Designing an antibody against a bacterial lipoprotein

This site poses a problem of mixed chemistry. Acidic and basic side chains lie close together, so a charge that suits one neighbour may repel the next. Beside them are glycine-rich loops, which offer mostly backbone, and a chain end finishing in leucine and phenylalanine. The target is a bacterial lipoprotein, possibly one domain of it, and the binder is an antibody Fv.

Target: MRSLPWFLLVAACGPADADGVATADVVGVRVTGDAGAYTFAVSVRSDETGCDRYADWWEVLSADGSLVYRRVLDHSHPGEQPFERDGGPVQIAADERVLVRAHLSPDGYGGEGMEGTVADGFVSIEPAPGFALDLATEPPLPAGCLF

Starting design: VH: QVQLVQSGAEVKKPGSSVKVSCKASGGSFGKAETGWVRQAPGQGLEWVGSVNFDRGRTNYARKFQGRVTITADKSSNIAYMELTSLRFEDTAVYYCARAGEYDDDSSSPPDDGDRLVWGQGTTVTVSS VL: QSALTQPPSASGSPGQSVTISCTGTYNGLSYVGSVSWYQQHAGKVPKLMIFEGRYLASGVPDRFSGSKSGNTASLTVSGLQAEDEADYYCSSRSDDAVTTVFGGGTKLTVL

Computed backbone of the complex, before any changes:
Amino acid sequence: MRSLPWFLLVAACGPADADGVATADVVGVRVTGDAGAYTFAVSVRSDETGCDRYADWWEVLSADGSLVYRRVLDHSHPGEQPFERDGGPVQIAADERVLVRAHLSPDGYGGEGMEGTVADGFVSIEPAPGFALDLATEPPLPAGCLF
Amino acid sequence: QVQLVQSGAEVKKPGSSVKVSCKASGGSFGKAETGWVRQAPGQGLEWVGSVNFDRGRTNYARKFQGRVTITADKSSNIAYMELTSLRFEDTAVYYCARAGEYDDDSSSPPDDGDRLVWGQGTTVTVSS
Amino acid sequence: QSALTQPPSASGSPGQSVTISCTGTYNGLSYVGSVSWYQQHAGKVPKLMIFEGRYLASGVPDRFSGSKSGNTASLTVSGLQAEDEADYYCSSRSDDAVTTVFGGGTKLTVL
């Protein structure tokens, strides 16, 4: 009877405890076009300060963590929050389940995403910790921040 | 206010090299991408390549791959573009450009795209 | 060759509207992504006018506007003035997100 692990669980970091940690959150997904060539208009809210910290892409992932499409963002958005940027063609079927998430330079992934299908719509989720983190080094990667 | 000051005009022979400098004055390059764009006489703008000071990445247009080297010296606030094996068609004005200083105070909306700063251009003439 | 196609020239009389197109043919893309528009007067450095297809850069008159539809971006200059006579370039990243492409440019003449 040496330890009762549940007594040792101090309130760990959650979204509220991580308020000091900068994130880029996907807060909306709107889709137009036809299957195999969708245009995604993705709304992002991010803790931006300028080129030193900004959302540098949003992306669409398949359920297995493969990159389907990445919209690289060329500039910061500190005064435009939330912001919406479109991208495509996103080459998926209407019933294909995908995750839409954003990346913050330099802080990485860690914000809210949205998951669903074009046919059924998208709902907010917290992606599993560590999910497809290796995509942060996969092309296309930003050349830099223009402003 | 940041200004980009480029090195002076150069006249070069075919097969030689040129190295153009771009110094940030009144500020620093910061973490922003610094790009190089050229314009041949009577022609349009053409992207040559870029460097990201923070990440140490360089990227080159395919047509210049193997002939261009873009570097940056953080300590001096100078970016360089070197183009080798010069040809007559490399005759152009070469510009550097980068994001200007961003004011992060909240006195006005900061969503302002006018912070892109251009150097004055460096004329490179390739002549026999 | 350019992946962004612009007409080589456009013209209008003072007070008219002129639209300059920029059509993406690089990799057969069905949209133009982060499209920027630059103005260049003769002998001057380029100036950013529009970014992300539609947002005015600071200090740019609102008679300049931008739009995107499919793989075509458009720059419209309404209420045309003599000082609008310049070369206009569209620009975007390629789908590798690191290479930048300029359109061939459009010379706008004010008649």

Every structure and binding outcome here comes from computer prediction, and none has been tested at the bench. Binder residues are tagged HC (heavy chain) or LC (light chain), and untagged residues belong to the target. Numbering runs sequentially along each chain, without an antibody numbering scheme. Each round alters the incumbent, the best design so far.

1. Q: What does LC L29V/V98S, in CDR-L1 and CDR-L3, do? A: It is predicted to strengthen binding and becomes the incumbent. LC L29 grazes P89, while valine makes no lasting contact. LC V98 packs on A143, which serine only brushes. The gain may be indirect: LC Y31 and LC R93 acquire hydrogen bonds to the backbones of D86 and G144, respectively, although LC E52 comes close to the like charge of D74.

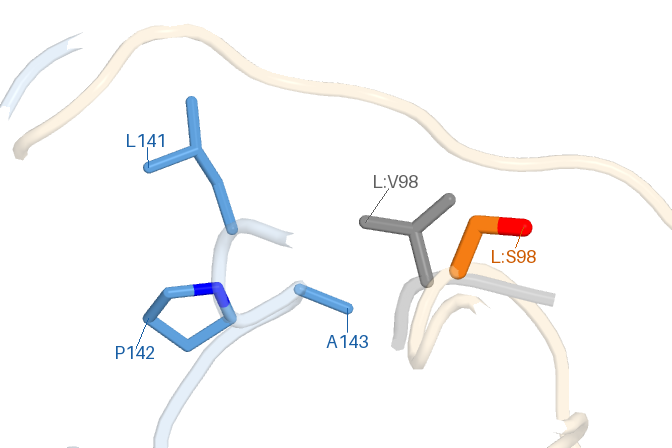
LC V98S beside L141, P142 and A143, with the old side chain gray, the new one orange and target residues blue. The close-ups each come from a single predicted structure, whose polar contacts are dashed; a bond that most other predictions lack is treated as absent in the text.

2. Q: How does HC F29Y in CDR-H1 fare with LC G33E in CDR-L1? A: Computed binding goes down, and the pair is dropped. HC position 29 holds no steady contact either way. LC G33 skims R71, whereas glutamate lands near acidic D86. Repulsion in this pose may explain the decline, along with the loss of both backbone hydrogen bonds gained in round 1.

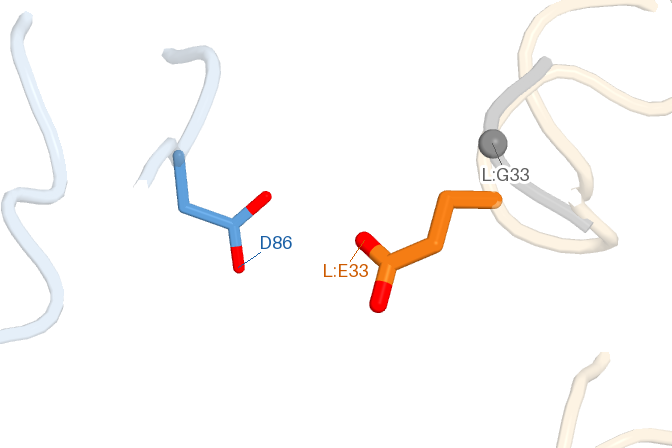
LC G33E near D86, with the old binder laid onto the new pose.

3. Q: What follows from LC Y31I/S34Y, both in CDR-L1? A: The pair is predicted to be very harmful and is discarded. No reliable pose emerges, so only the old contacts offer clues. LC Y31 packs on D86 and G87 and hydrogen-bonds to the D86 backbone, a bond that an isoleucine side chain cannot make. LC S34 sits lightly against R71 and D74, where tyrosine may not fit.

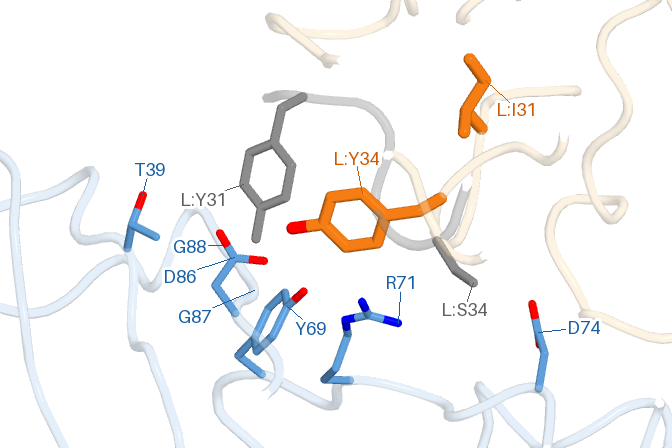
LC Y31I/S34Y with Y69, R71, D74, D86 and G87.

4. Q: And HC E33F in CDR-H1 with LC Y26W in CDR-L1? A: Computed binding falls sharply, so the incumbent stays. The complex cannot be placed with confidence. HC E33 lies against G144 and pairs backbone to backbone with C145, a close approach that a rigid ring might obstruct. LC Y26 has no steady contact to lose, but its replacement cannot be cleared of blame.

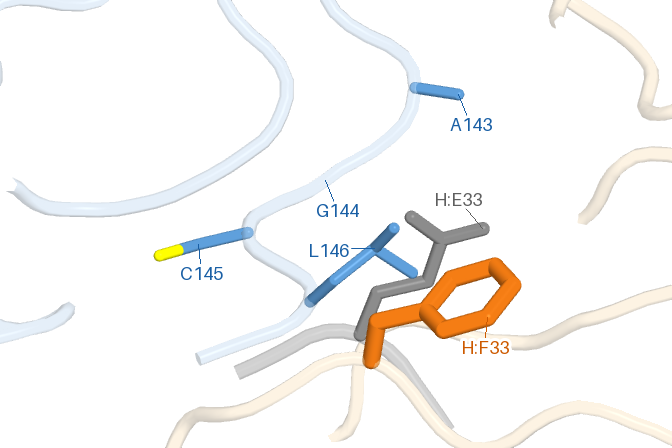
HC E33F beside A143, G144, C145 and L146.

5. Q: What happens with HC R57K in CDR-H2 and LC F51G in the framework? A: They are predicted to weaken binding greatly and are not kept. The pose becomes uncertain. Glycine removes the ring that packs on H75 and F147, and lysine may not reproduce arginine's hydrogen bond to the P142 backbone. Either loss could matter.

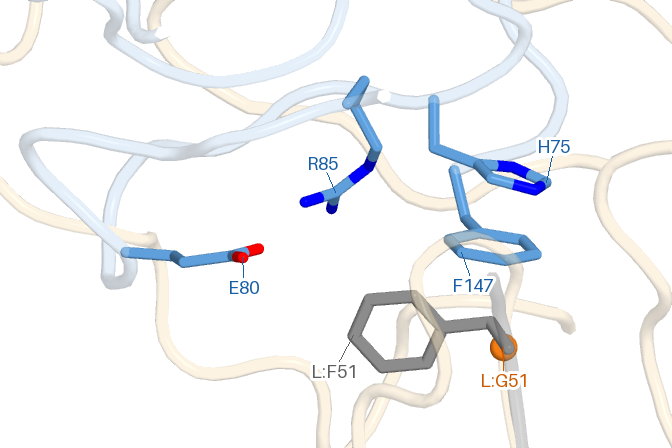
LC F51G with H75, E80, R85 and F147, the variant laid onto the earlier pose.

6. Q: How does LC S34Y do alongside LC S98R in CDR-L3? A: Computed binding goes far down, and the incumbent stands. The serines make only glancing contact, LC S34 with R71 and D74 and LC S98 with A143, and their larger replacements yield no trustworthy pose. Sharing this result with round 3 makes the tyrosine a suspect, though it is never tested alone.

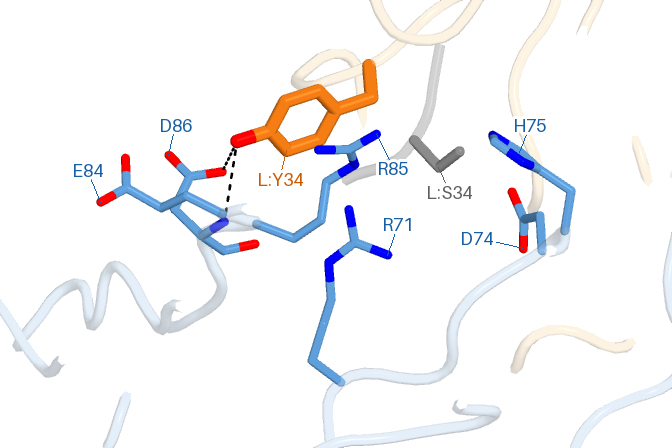
LC S34Y among R71, D74, H75, R85 and D86.

7. Q: What comes of LC G33S in CDR-L1 with LC Y55G in CDR-L2? A: This pair is predicted to be severely harmful and is set aside. No dependable pose is found. LC Y55 hydrogen-bonds to E80 and packs on E80 and R85, none of which glycine can replace. Serine adds a side chain where LC G33 skims R71, with unknown effect.

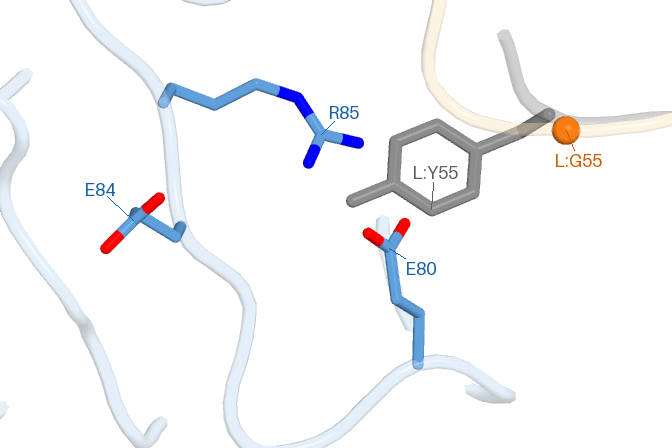
LC Y55G near E80, E84 and R85, the variant laid onto the earlier pose.

8. Q: What about LC G28D/T100R, in CDR-L1 and CDR-L3? A: Computed binding goes up greatly, giving a new incumbent. Neither old residue holds a steady contact. Now LC D28 hydrogen-bonds to and packs on Y69, while LC R100 packs on L146 and bonds to the backbones of D74 and G144. Arginine's reach and hydrogen-bond donors plausibly suit such exposed backbone. The pose shifts: HC W47 and HC L116 join in around L146, HC N59 bonds to the A143 backbone, and LC E52 leaves D74, though LC Y31 loses its bond to D86. The credit cannot be divided between the changes.

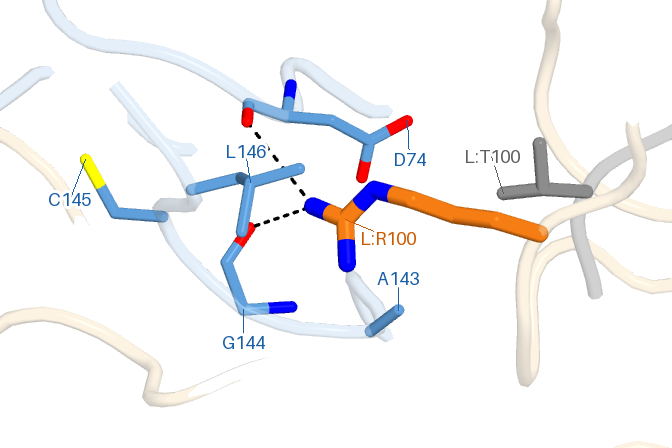
LC T100R with D74, A143, G144, C145 and L146.

9. Q: What does LC G33E/Y55K, in CDR-L1 and CDR-L2, bring? A: It is predicted to weaken binding markedly and is dropped. Where glycine only brushes R71, LC E33 forms a salt bridge with it but also presses on acidic D86. LC K55 trades tyrosine's packing and hydrogen bond at E80 for a salt bridge, close to basic R85. Each attraction thus comes with a likely repulsion, and the shifted pose loses HC contacts with G50, C51 and D52.

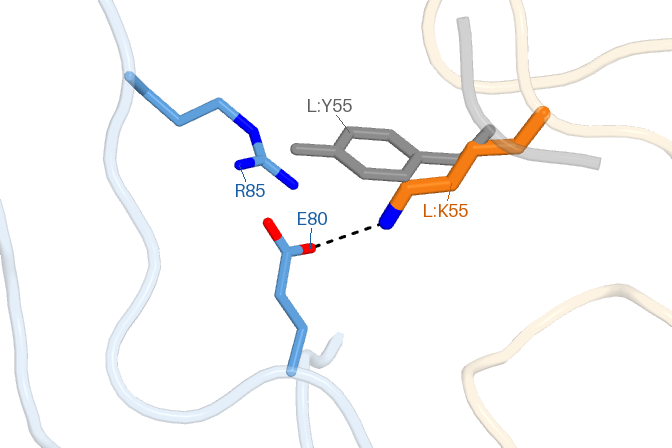
LC Y55K with E80 and R85.

10. Q: How does HC G30N/N52Y, in CDR-H1 and CDR-H2, compare? A: It is predicted to be harmless but no real help, so the incumbent remains. Tyrosine turns asparagine's light touch around A143 to C145 into packing on G144 and C145, and bonds to the C51 backbone. However, HC N30 gives up glycine's faint contact with D52, and HC K31 loses its backbone hydrogen bond there. Gains and losses may cancel.

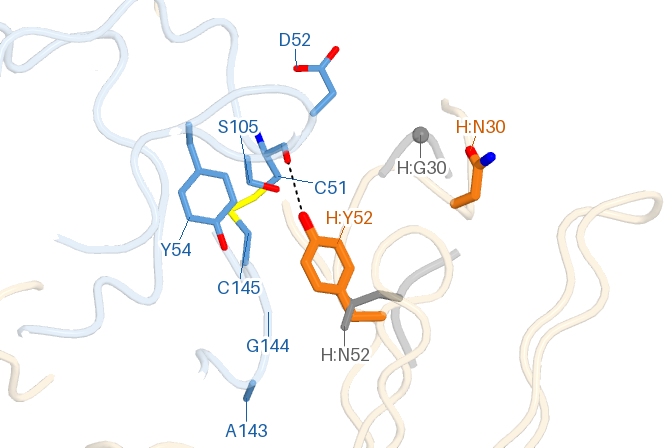
HC G30N/N52Y with C51, D52, G144 and C145.

11. Q: What is the effect of HC E33S in CDR-H1 with LC Y55K? A: Computed binding goes down, and neither change is kept. Serine retains the backbone pairing with C145 and adds a hydrogen bond, but no longer packs on that residue. Lysine again swaps tyrosine's contacts at E80 for a salt bridge. HC Y102 also leaves G50, and HC R115 leaves F147. The new polar bonds apparently do not repay the lost packing.

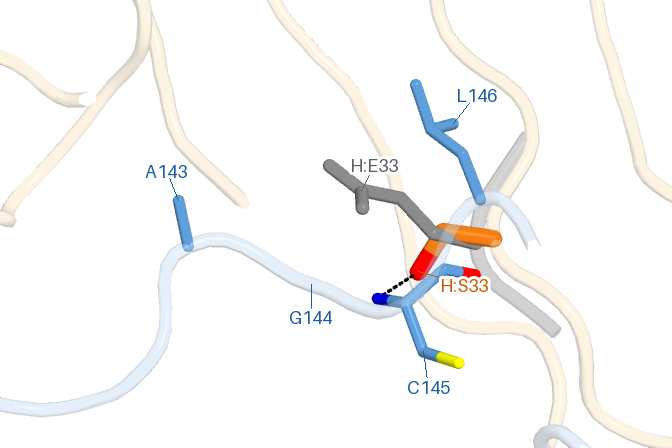
HC E33S beside G144, C145 and L146.

12. Q: And HC R57F/L116V, in CDR-H2 and CDR-H3? A: The pair is predicted to be harmful and is discarded. Phenylalanine gives up arginine's slight contact with L141 and P142. HC L116 packs on both L146 and F147, but the shorter valine reaches only F147. HC W47 also loses L146, and LC R100 its bond to D74, suggesting a looser grip around the target's tail.

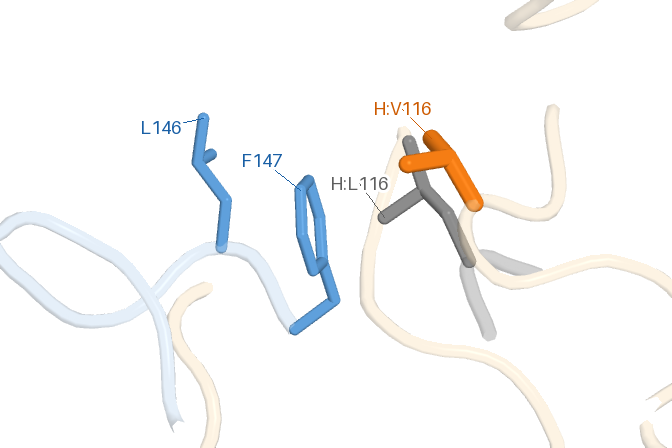
HC L116V with L146 and F147.

13. Q: How do HC N59M in CDR-H2 and LC S36W in CDR-L1 fare? A: Computed binding drops steeply, leaving the incumbent in place. Methionine packs on A143 but forfeits asparagine's hydrogen bond to its backbone. Tryptophan packs on H75, L146 and F147, where serine merely grazes F147. It may crowd the tail, because L146 loses both HC W47 and its backbone pairing with HC A99.

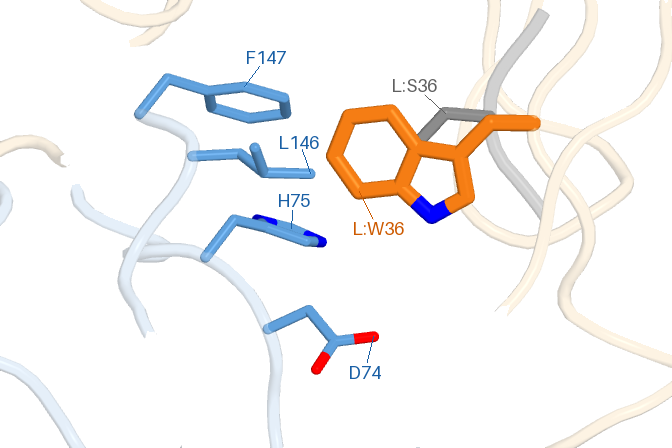
LC S36W with D74, H75, L146 and F147.

14. Q: What results from HC P109G in CDR-H3 with LC S34H in CDR-L1? A: They are predicted to weaken binding substantially and are dropped. Glycine loses proline's faint contact with G79. Histidine, replacing a serine that skims R71, packs on and hydrogen-bonds to R71 and D74 and bonds to the V72 backbone, while LC A97 loses V72. These contacts do not explain so large a fall. A floppier CDR-H3 or strain from the ring might.

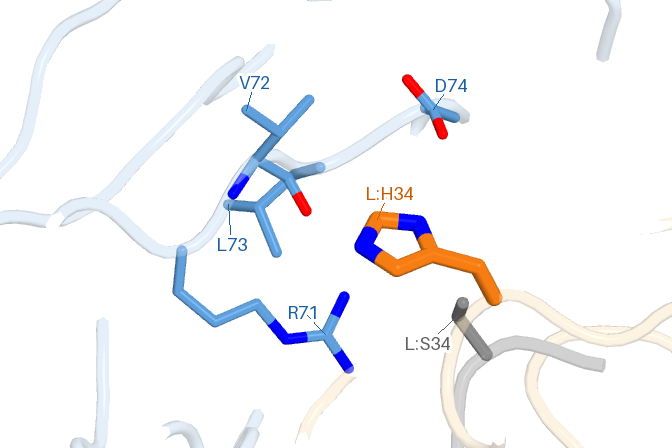
LC S34H with R71, V72, L73 and D74.

15. Q: What does HC A32W/R57W, in CDR-H1 and CDR-H2, do? A: Computed binding declines, and the incumbent holds. HC A32 packs on C51, whereas tryptophan rests on G50. HC W57 brushes S105 and G144 instead of L141 and P142. Bulk may displace CDR-H1, since HC K31 and HC E33 lose their backbone bonds to D52 and C145, respectively.

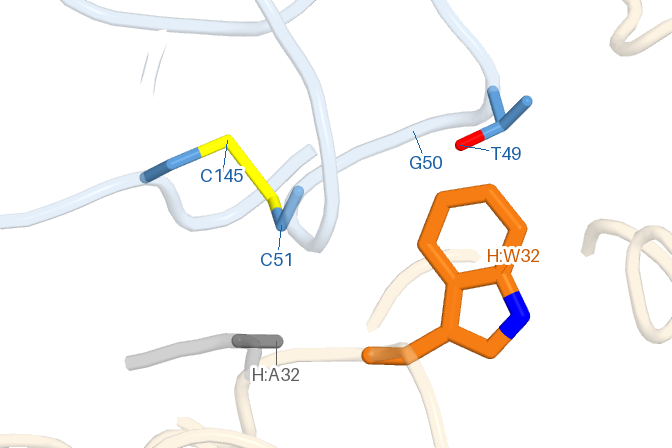
HC A32W with T49, G50, C51 and C145.

16. Q: How does HC F29Y with LC G33E, the pair from round 2, fare on the present incumbent? A: It is predicted to be helpful and is kept. HC position 29 still makes no steady contact. In a shifted pose, LC E33 goes beyond glycine's light touch on R71: it packs on R71 and G87 and hydrogen-bonds to Y69, to the G88 backbone and, through its own backbone, to R71. HC K31 swaps its backbone bond to D52 for a salt bridge, and LC S34 bonds to D74, though HC packing on C51 and G144 is lost. Unlike in rounds 2 and 9, the glutamate avoids D86, which may explain the reversal.

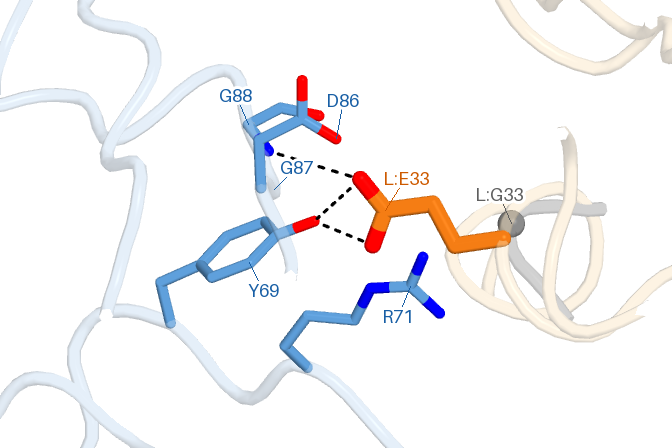
LC G33E with Y69, R71, D86, G87 and G88, the old binder laid onto the new pose.

The best design is that of round 16, carrying HC F29Y and LC G28D/L29V/G33E/V98S/T100R. Its modelled interface is confident, and its predicted binding is far better than the starting design's.

Final design: VH: QVQLVQSGAEVKKPGSSVKVSCKASGGSYGKAETGWVRQAPGQGLEWVGSVNFDRGRTNYARKFQGRVTITADKSSNIAYMELTSLRFEDTAVYYCARAGEYDDDSSSPPDDGDRLVWGQGTTVTVSS VL: QSALTQPPSASGSPGQSVTISCTGTYNDVSYVESVSWYQQHAGKVPKLMIFEGRYLASGVPDRFSGSKSGNTASLTVSGLQAEDEADYYCSSRSDDASTRVFGGGTKLTVL

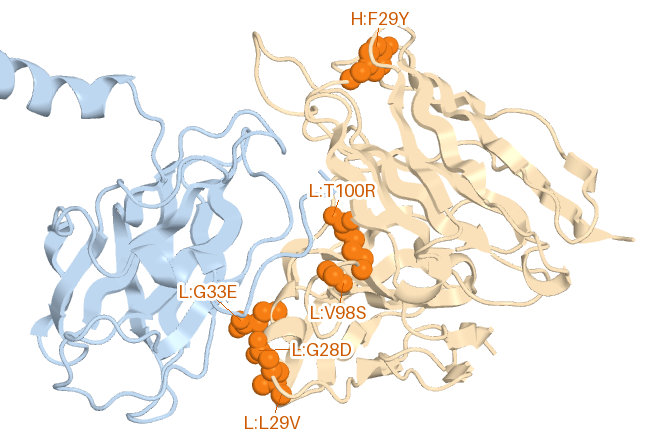
The final complex, target pale blue and binder pale orange, with side chains that differ from the start as orange spheres.

What does this target want? The predictions favor a nonpolar cradle for its tail: HC W47 on L146, and HC A99, HC L116, LC L48 and LC F51 on F147. They favor a long hydrogen-bond donor, LC R100, that reaches nearby backbone while lying against L146. Charges do best when matched locally, as with HC K31 at D52, LC E52 at R85 and LC R54 at D86. Tyrosine is preferred at LC position 55, and glutamate suits LC position 33 when it can reach Y69 and G88 and stay clear of D86.

The predictions disfavor designs with rings at LC positions 34 and 36 or HC positions 32 and 33, and those that trim LC F51 or HC L116 or replace HC R57. Because the changes come in pairs, these warnings are inferences. Extra contacts alone do not ensure better computed binding, and the same changes can fare differently once the surrounding design differs.